Engineer: The target is the phage PhiH1 repressor protein from Natrialbaceae: MRTHASWMSKNDDRILEYLAHHGPQRALELRSALADRSAALDFRPMYLQKRLEILADAGLVSYDGLKYDVSSRGRAYLAGEFDASTLSRRRSS

The starting antibody Fv, with its heavy (HC) and light (LC) chains each numbered sequentially, is: VH: QVQLQQSGPRLVRPSQTLSLTCAISGDSISNKYRYWSWIRQSPSRGLEWLGRTSLGGDEDNDYAVSVKSRITVNPDTSRNQFTLQLNSVTPEDTALYYCARTDEQNGNSGFDYWGQGTLVTVSS VL: QSALTQPASVSGSPGQSITISCTGTSSDVGLYDFVSWYQQHPDKAPKVLLYDVTKRSSGVSSRFSGSKSGNTASLTISGLQAEDQADYHCSSFAFLGLMVFGGGTKLTVL

A model of the two together, with the target as the first chain:
């Protein structure tokens, strides 16, 4: 069972799950793919970009300069093997 | 067509709360592609973004670091408006305050509509 | 002190082209293509000219163009006209969805 940090959105789980199942994505590809799955996941560009940056800052997502992917910590979080409630955002908004 | 009409007091005493309202016509505060911001302008600081709200999905407000501990931006869907509350003001909060819209339906529009501005003076 | 650096003033003659720079960092201008430019006449609210670095807002003349290289964005005004005399501001998103403005540039048309 996953344990959220207080700063996490339920949308973060959908982002991490998609990356875990489909591999690395450019932000544009990820936005389009999430929107195709559900109208509730039709995220605005700035919103999705912000969530990816927050998740990367927390070590749940990695970025190679082009594509985003779920990290080893992100996979452990999804599996309920890492307690994200111990994470704090270094740059909260 | 789209218009942002500001209202609120123009004189606030130090340590009080600055409260401003932005009423929206020609658009809906609930539109999922819109962000609604407060921005202020002073000779010493220029334009300074303070914060934003959106009702498009599961999104928290974002606030500038400089005011994050004192600011609240609240939407009001029943009146199609949003408010700024800035607590514990000092003379450094004296500025011309604007509300503004961002549309992201086709990219990020920047601040494409602005209110008329409200000059707020903080002094004893 | 503004987060983005713009020249305090620029000038040009009617018909000339001028360029206004907006220099930030890899955490804002260099991070993404979310740079906007605003024109502000005295006692008026700013009016968006360009967004997403290069895109013109509705009704904005093609005399206004934008570009970005590294951490510096640029606004170019070609065919300078008297009514272009105004203050010009740049803005950019910054890391974690924050927003920053430049200090502004006063354009004088001689």
């Amino acid at each position: 069972m996953r344990t959220h940090a207080s700063w996490m959105s339920k949308n973060d789980d959908r982002i991490l799950e998609y990356l875990a199942h489909h591999g690395p994505q450019r932000a544009l590809e990820l936005r389009s793919a999430l929107a195709d799955r559900s109208a509730a996941l039709d995220f605005r560009p700035m919103y999705l970009q912000k969530r990816l940056e927050i998740l990367a800052d927390a070590g749940l997502v990695s970025y190679d300069g082009l594509k985003y992917d779920v990290s080893s910590r992100g996979r452990a979080y999804l599996a309920g093997e890492f307690d994200a409630s111990t994470l704090s955002r270094r740059r909260s908004s | 067509q789209v218009q942002l009409q500001q209202s609120g007091p123009r004189l606030v005493r130090p340590s009080q709360t600055l409260s401003l309202t932005c009423a929206i016509s020609g658009d809906s505060i609930s539109n999922k592609y819109r962000y609604w911001s407060w921005i202020r302008q002073s000779p010493s600081r220029g334009l300074e973004w303070l914060g934003r709200t959106s009702l498009g999905g599961d999104e928290d407000n974002d606030y500038a670091v400089s005011v994050k501990s004192r600011i609240t931006v609240n939407p009001d869907t029943s009146r199609n408006q949003f408010t700024l509350q800035l607590n514990s003001v000092t003379p450094e909060d004296t500025a011309l305050y604007y509300c503004a819209r961002t549309d992201e339906q086709n990219g990020n529009s920047g601040f494409d509509y602005w209110g008329q501005g409200t000059l707020v003076t903080v002094s004893s | 002190q503004s987060a983005l650096t713009q020249p305090a003033s620029v000038s040009g003659s009617p018909g000339q082209s001028i360029t206004i720079s907006c220099t930030g960092t890899s955490s804002d201008v260099g991070l993404y293509d979310f740079v906007s430019w605003y024109q502000q006449h005295p006692d008026k609210a700013p009016k968006v000219l360009l967004y997403d670095v290069t895109k013109r807002s509705s009704g904005v003349s093609s005399r206004f163009s934008g570009s970005k290289s590294g951490n510096t964005a640029s606004l170019t005004i070609s065919g300078l006209q008297a009514e272009d005399q105004a203050d010009y501001h740049c803005s950019s998103f910054a890391f974690l969805g924050l927003m920053v403005f430049g200090g502004g540039t006063k354009l004088t048309v001689l």

Analyst: All structures and binding effects here are computed predictions, not measurements.

Engineer: Is HC Gly57Phe + HC Glu59Asp deleterious to binding?

Analyst: No, it is predicted to be highly advantageous, and becomes the running best. In CDR-H2, glycine has no lasting contact, whereas phenylalanine lies against target Asp42, Phe43, Arg44 and Tyr47. The shorter acid keeps the salt bridges to target Arg44 and Lys50. The added packing may help, but the edits are not separated.

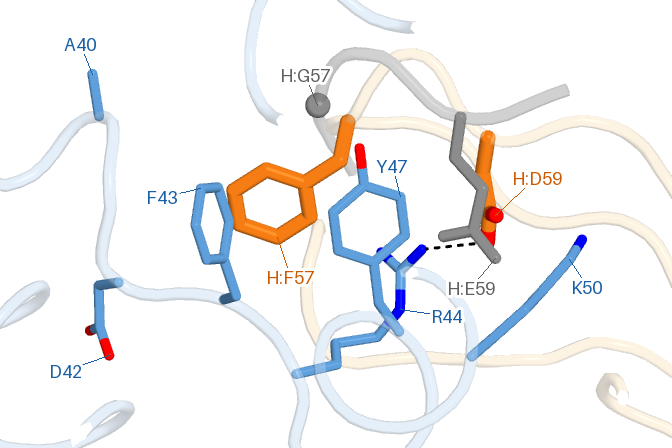
HC Gly57Phe + HC Glu59Asp near target Phe43, Arg44, Tyr47 and Lys50, with old side chains gray, new ones orange and target residues blue. The close-ups each come from a single predicted structure, whose polar contacts are dashed; the description keeps to bonds found in a majority of the models.

Engineer: What is your verdict on HC Tyr33His + HC Asp59Gln: a help, a hindrance, or neither?

Analyst: A predicted hindrance, so we drop it. In CDR-H1, histidine loses tyrosine's hydrogen bond to target Asp42, while neutral glutamine gives up the bridges to target Arg44 and Lys50. Other HC acids pick up those partners, apparently without making up the loss.

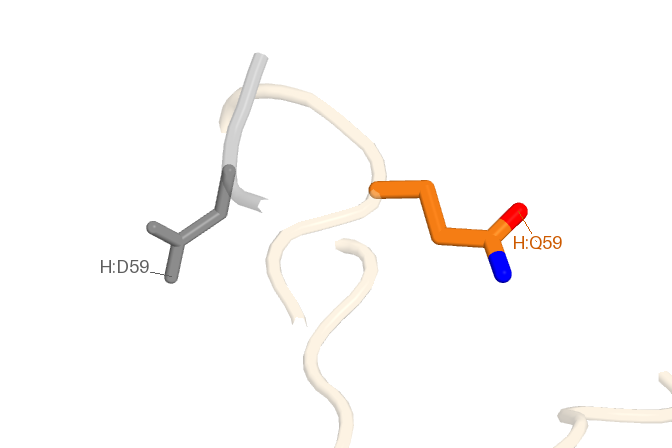
HC Asp59Gln, with the old binder overlaid on the new pose and no target residue near enough to draw.

Engineer: How would binding shift with HC Ser54Asp + HC Asp59Glu?

Analyst: It is not expected to shift, and the running best stays. In CDR-H2, Asp54 turns a hydrogen bond with target Arg44 into a salt bridge, but Glu59 loses the bridges to target Arg44 and Lys50. The effects may cancel.

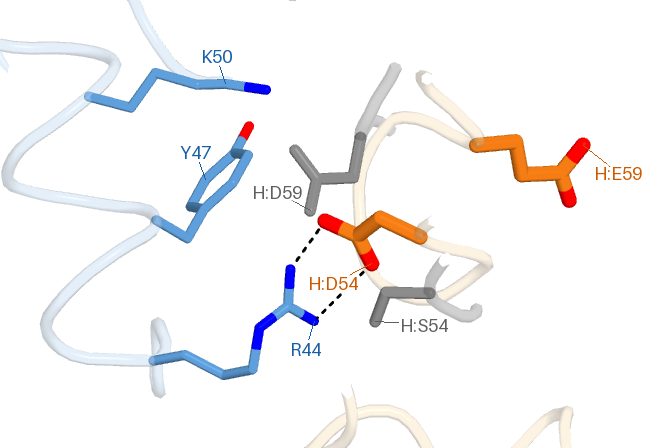
HC Ser54Asp + HC Asp59Glu beside target Arg44, Tyr47 and Lys50.

Engineer: Does HC Leu55Phe + HC Phe57Arg cost us anything?

Analyst: Yes, predicted binding falls, so neither is kept. HC Phe55 only grazes target Arg44, where leucine had no stable contact. HC Arg57 still meets target Phe43 and Tyr47, but puts a positive charge near target Arg44, which plausibly repels it.

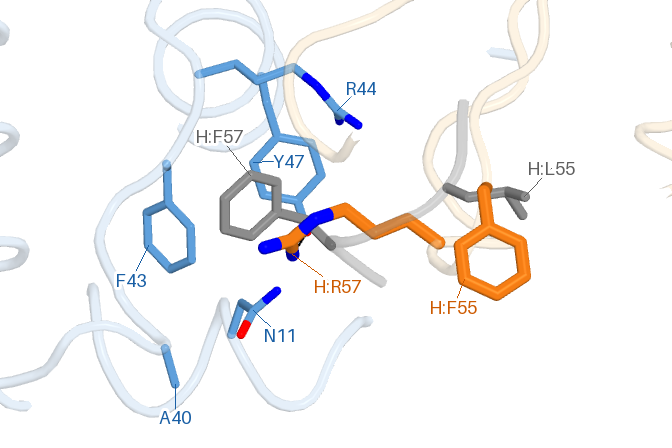
HC Leu55Phe + HC Phe57Arg near target Phe43, Arg44 and Tyr47, with the old binder overlaid on the new pose.

Engineer: Is HC Tyr35Pro + LC Phe93Tyr deleterious?

Analyst: No, the predicted advantage is large, and this mutant is the new running best. In CDR-L3, tyrosine retains the packing against target Met46 and Gln49 and adds hydrogen bonds to target Glu53 and the Lys50 backbone, so a hydroxyl seems well suited here. HC Pro35 still rests against target Arg44 but gives up the old tyrosine's hydrogen bonds.

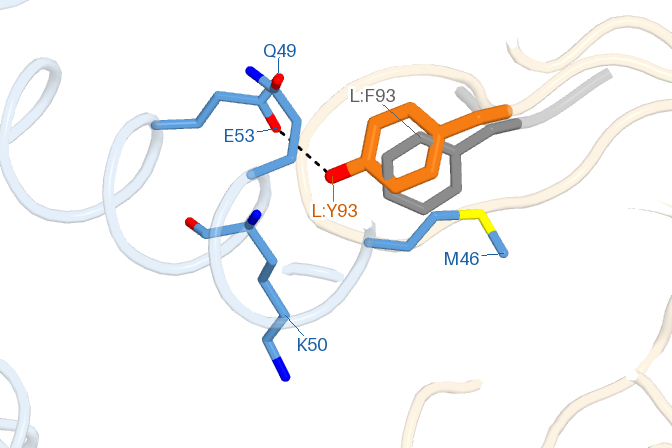
LC Phe93Tyr among target Met46, Gln49, Lys50 and Glu53.

Engineer: Is HC Pro35Tyr + HC Phe57Glu a help, a hindrance, or neither?

Analyst: Neither, by prediction, so the running best stands. HC Tyr35 regains target Met46 and its bond to the Tyr47 backbone, while HC Glu57 keeps only target Tyr47 of the ring's partners. Doing without proline hints that LC Tyr93 drove the previous gain, though the second edit clouds the comparison.

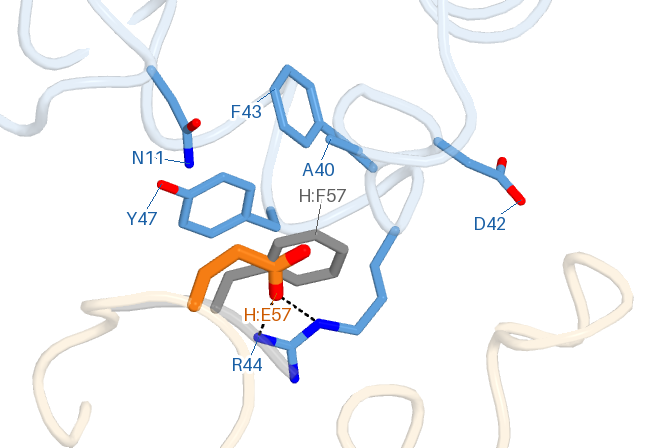
HC Phe57Glu near target Phe43, Arg44 and Tyr47.

Engineer: How would binding shift if the binder took on HC Phe57Asp + HC Asp59Pro?

Analyst: Modelled binding hardly moves, and we keep neither. Aspartate abandons the ring's packing and merely brushes target Lys10 and Ala40. Proline removes salt bridges that now involve target Lys50, Arg51 and Arg89. Neighbors may compensate, as HC Asp58 settles against target Tyr47 and HC Asp60 pairs with target Lys50.

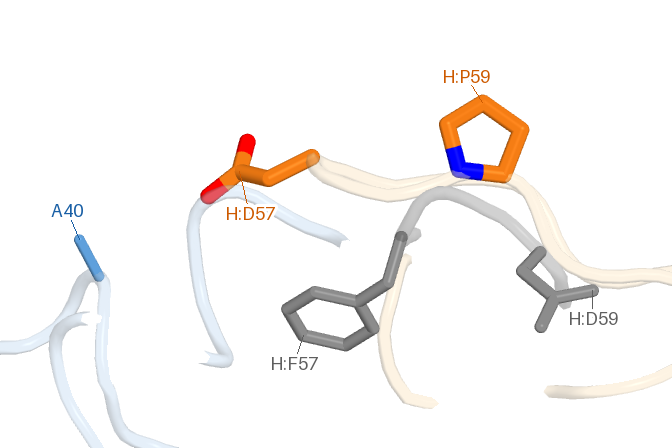
HC Phe57Asp + HC Asp59Pro near target Ala40, with the old binder overlaid on the new pose.

Engineer: Does HC Tyr33Gly + LC Phe95Tyr cost any binding?

Analyst: No cost; predicted binding holds, and the running best is unchanged. Glycine loses the hydrogen bonds to target Asp42. In CDR-L3, tyrosine stays against target Glu53 and trades contact with target Arg90 for a hydrogen bond to target Asp57, possibly offsetting that loss.

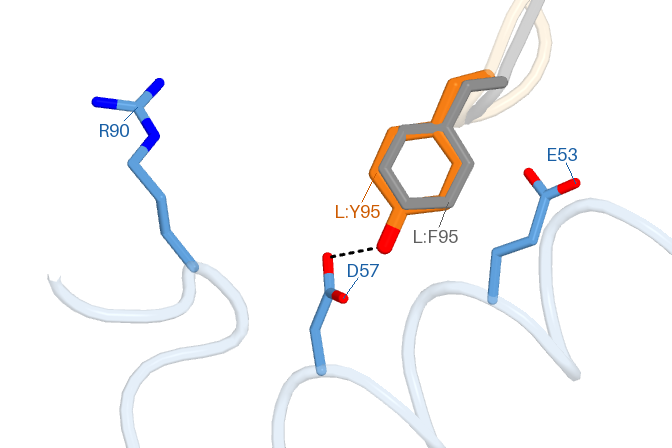
LC Phe95Tyr with target Glu53, Asp57 and Arg90.

Engineer: Is HC Ser54Gln + LC Gly97Gln deleterious?

Analyst: Yes, severely so in the prediction, and it is discarded. HC Gln54 presses on target Arg44, which serine only skimmed, and HC Arg52 ends up near that same positive charge. LC Gln97 loses glycine's faint contact with target Lys50 and Glu53. One or both sites may need a small residue, but the contacts don't explain so large a drop.

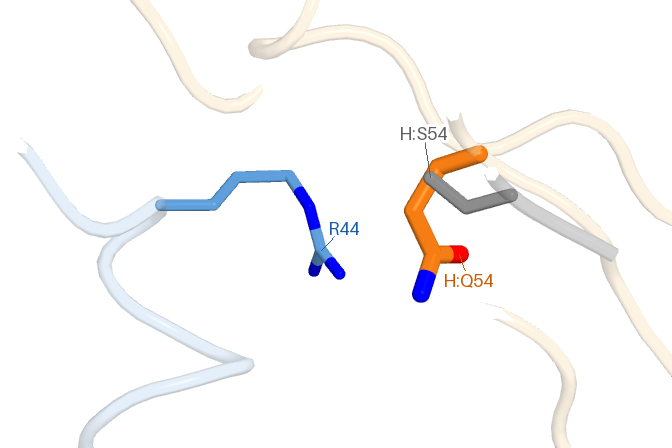
HC Ser54Gln beside target Arg44.

Engineer: Could you give me your verdict on HC Tyr33Gly + HC Phe57Tyr?

Analyst: Neither help nor hindrance is predicted, so nothing carries forward. Glycine again gives up the bonds to target Asp42, but HC Tyr57 bonds to that residue's backbone while keeping the ring against target Phe43 and Tyr47. One loop may be covering for another.

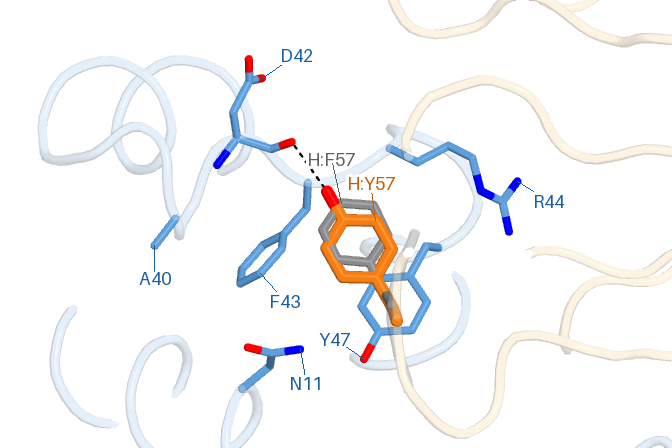
HC Phe57Tyr near target Asp42, Phe43, Arg44 and Tyr47.

Engineer: How would binding shift with LC Leu31Arg + LC Phe95Tyr?

Analyst: It is expected to strengthen, making this the running best. In CDR-L1, arginine keeps leucine's contact with target Tyr63 and adds a salt bridge to target Glu53 and a hydrogen bond to target Tyr68. LC Tyr95 again bonds to target Asp57. A positive charge and a hydroxyl both plausibly suit this acidic stretch of helix.

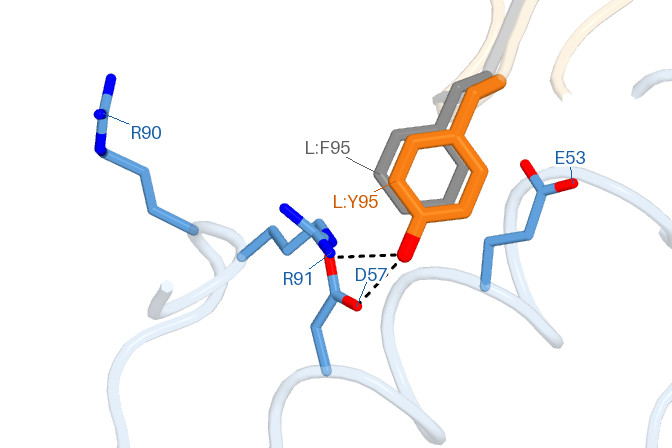
LC Phe95Tyr with target Glu53, Asp57, Arg90 and Arg91.

Engineer: Does HC Asp58Glu + LC Arg31Tyr cost us anything?

Analyst: Yes, computed binding weakens, so we set it aside. LC Tyr31 hydrogen-bonds to target Glu53 but lacks arginine's salt bridge and its contacts with target Tyr63 and Tyr68. HC Glu58 still bonds to target Ser9 and Tyr47, though it no longer packs against the latter. The missing charge is a likely contributor.

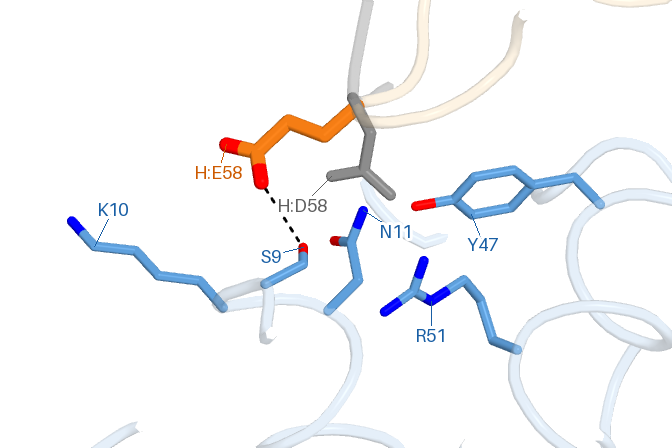
HC Asp58Glu near target Ser9, Tyr47 and Arg51.

Engineer: Is HC Phe57Glu + LC Tyr95Phe deleterious?

Analyst: No, it is predicted to be neutral, and the running best remains. Glutamate exchanges most of the ring's packing for a hydrogen bond to target Asn11, and LC Phe95 lets go of target Asp57. HC Asp59 regains bridges to target Arg44 and Lys50, which may balance things.

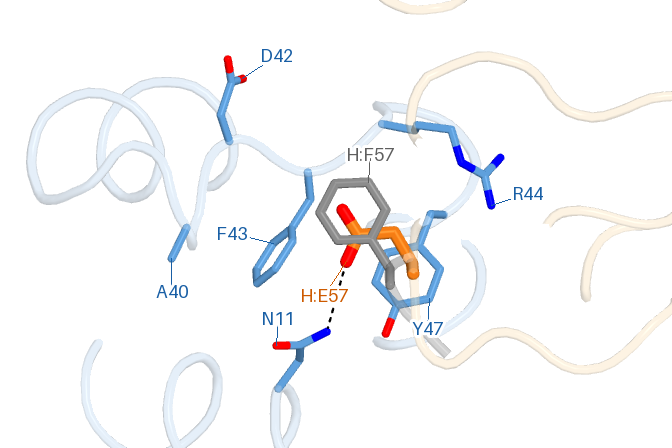
HC Phe57Glu near target Asn11, Phe43, Arg44 and Tyr47.

Engineer: Would HC Ser54Tyr + LC Phe34Asn help, hinder, or do neither?

Analyst: It hinders predicted binding and is not kept. In CDR-L1, phenylalanine covers target Pro45, Met46 and Gln49, whereas the small, polar asparagine scarcely reaches Met46. HC Tyr54 adds packing against target Arg44 and Tyr47, but HC Arg52 again approaches target Arg44. Lost hydrophobic cover, added bulk or both could be responsible.

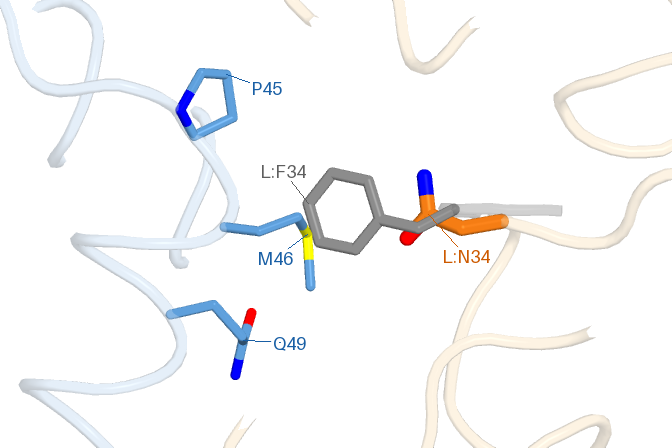
LC Phe34Asn beside target Pro45, Met46 and Gln49.

Engineer: How would binding respond to LC Tyr93Lys + LC Tyr95Thr?

Analyst: It is expected to weaken, so both tyrosines stay. Lysine still lies along target Met46 and Gln49 but loses the bonds to target Glu53 and the Lys50 backbone. Threonine loses target Asp57 and hardly meets Glu53. The rings probably supply both surface and the reach to place their hydroxyls.

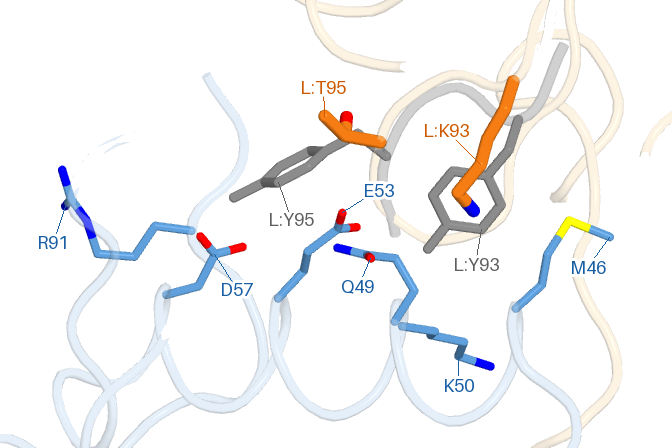
LC Tyr93Lys + LC Tyr95Thr with target Met46, Gln49, Lys50, Glu53 and Asp57.

Engineer: Does HC Phe57Tyr + HC Ser109Thr cost any binding?

Analyst: No, modelled binding holds, without displacing the running best. Tyrosine keeps most of the ring's packing and bonds to the backbone of target Asp42 and Arg44. In CDR-H3, threonine touches target Met46 as serine does. The contacts don't make clear why the extra bonds bring no gain.

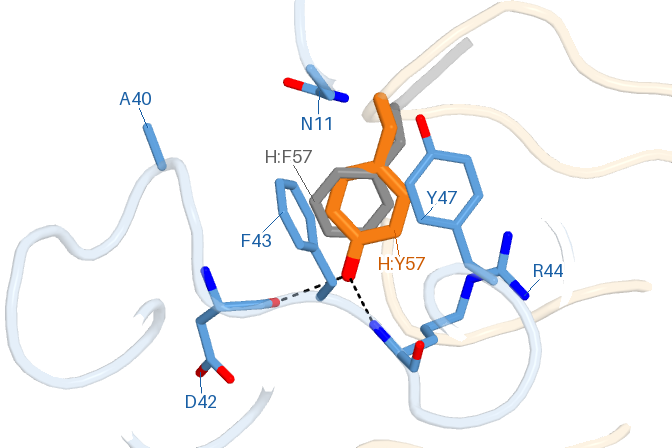
HC Phe57Tyr beside target Asp42, Phe43, Arg44 and Tyr47.

Engineer: Which design ranks highest overall?

Analyst: The one carrying HC Tyr35Pro + HC Gly57Phe + HC Glu59Asp + LC Leu31Arg + LC Phe93Tyr + LC Phe95Tyr. It is predicted to bind far better than the start, with a confidently modelled interface. Its sequence is: VH: QVQLQQSGPRLVRPSQTLSLTCAISGDSISNKYRPWSWIRQSPSRGLEWLGRTSLGFDDDNDYAVSVKSRITVNPDTSRNQFTLQLNSVTPEDTALYYCARTDEQNGNSGFDYWGQGTLVTVSS VL: QSALTQPASVSGSPGQSITISCTGTSSDVGRYDFVSWYQQHPDKAPKVLLYDVTKRSSGVSSRFSGSKSGNTASLTISGLQAEDQADYHCSSYAYLGLMVFGGGTKLTVL

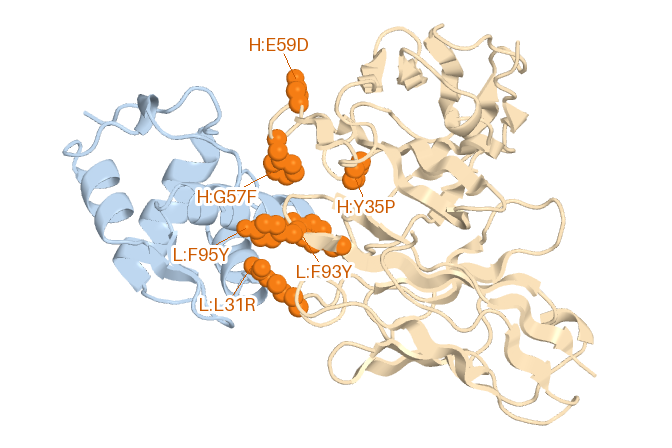
The whole final complex, with the target pale blue, the binder pale orange and side chains that differ from the start as orange spheres.

Engineer: What does this target want from a binder?

Analyst: The edits come in pairs, so individual preferences are inferences. Around target Glu53 and Asp57, the predictions favor positive charge and aromatic hydrogen-bond donors: LC Arg31, Tyr32, Tyr93 and Tyr95, though the last hydroxyl appears dispensable. Over target Pro45 and Met46, they favor a hydrophobic ring such as LC Phe34.

The basic target residues call for acids, with HC Glu104 facing Arg44 and HC Asp60 and Asp62 facing Lys50. HC Tyr33 and Phe57 cover the target loop around Asp42 and Arg44, yet seem forgiving: mutants with glycine at HC 33, or tyrosine or an acid at HC 57, hold level.

The predictions disfavor mutants that put arginine beside target Arg44, bring bulky residues to HC 54 or LC 97, remove the charge at LC 31, or strip the rings from LC 34 or from LC 93 and 95 together.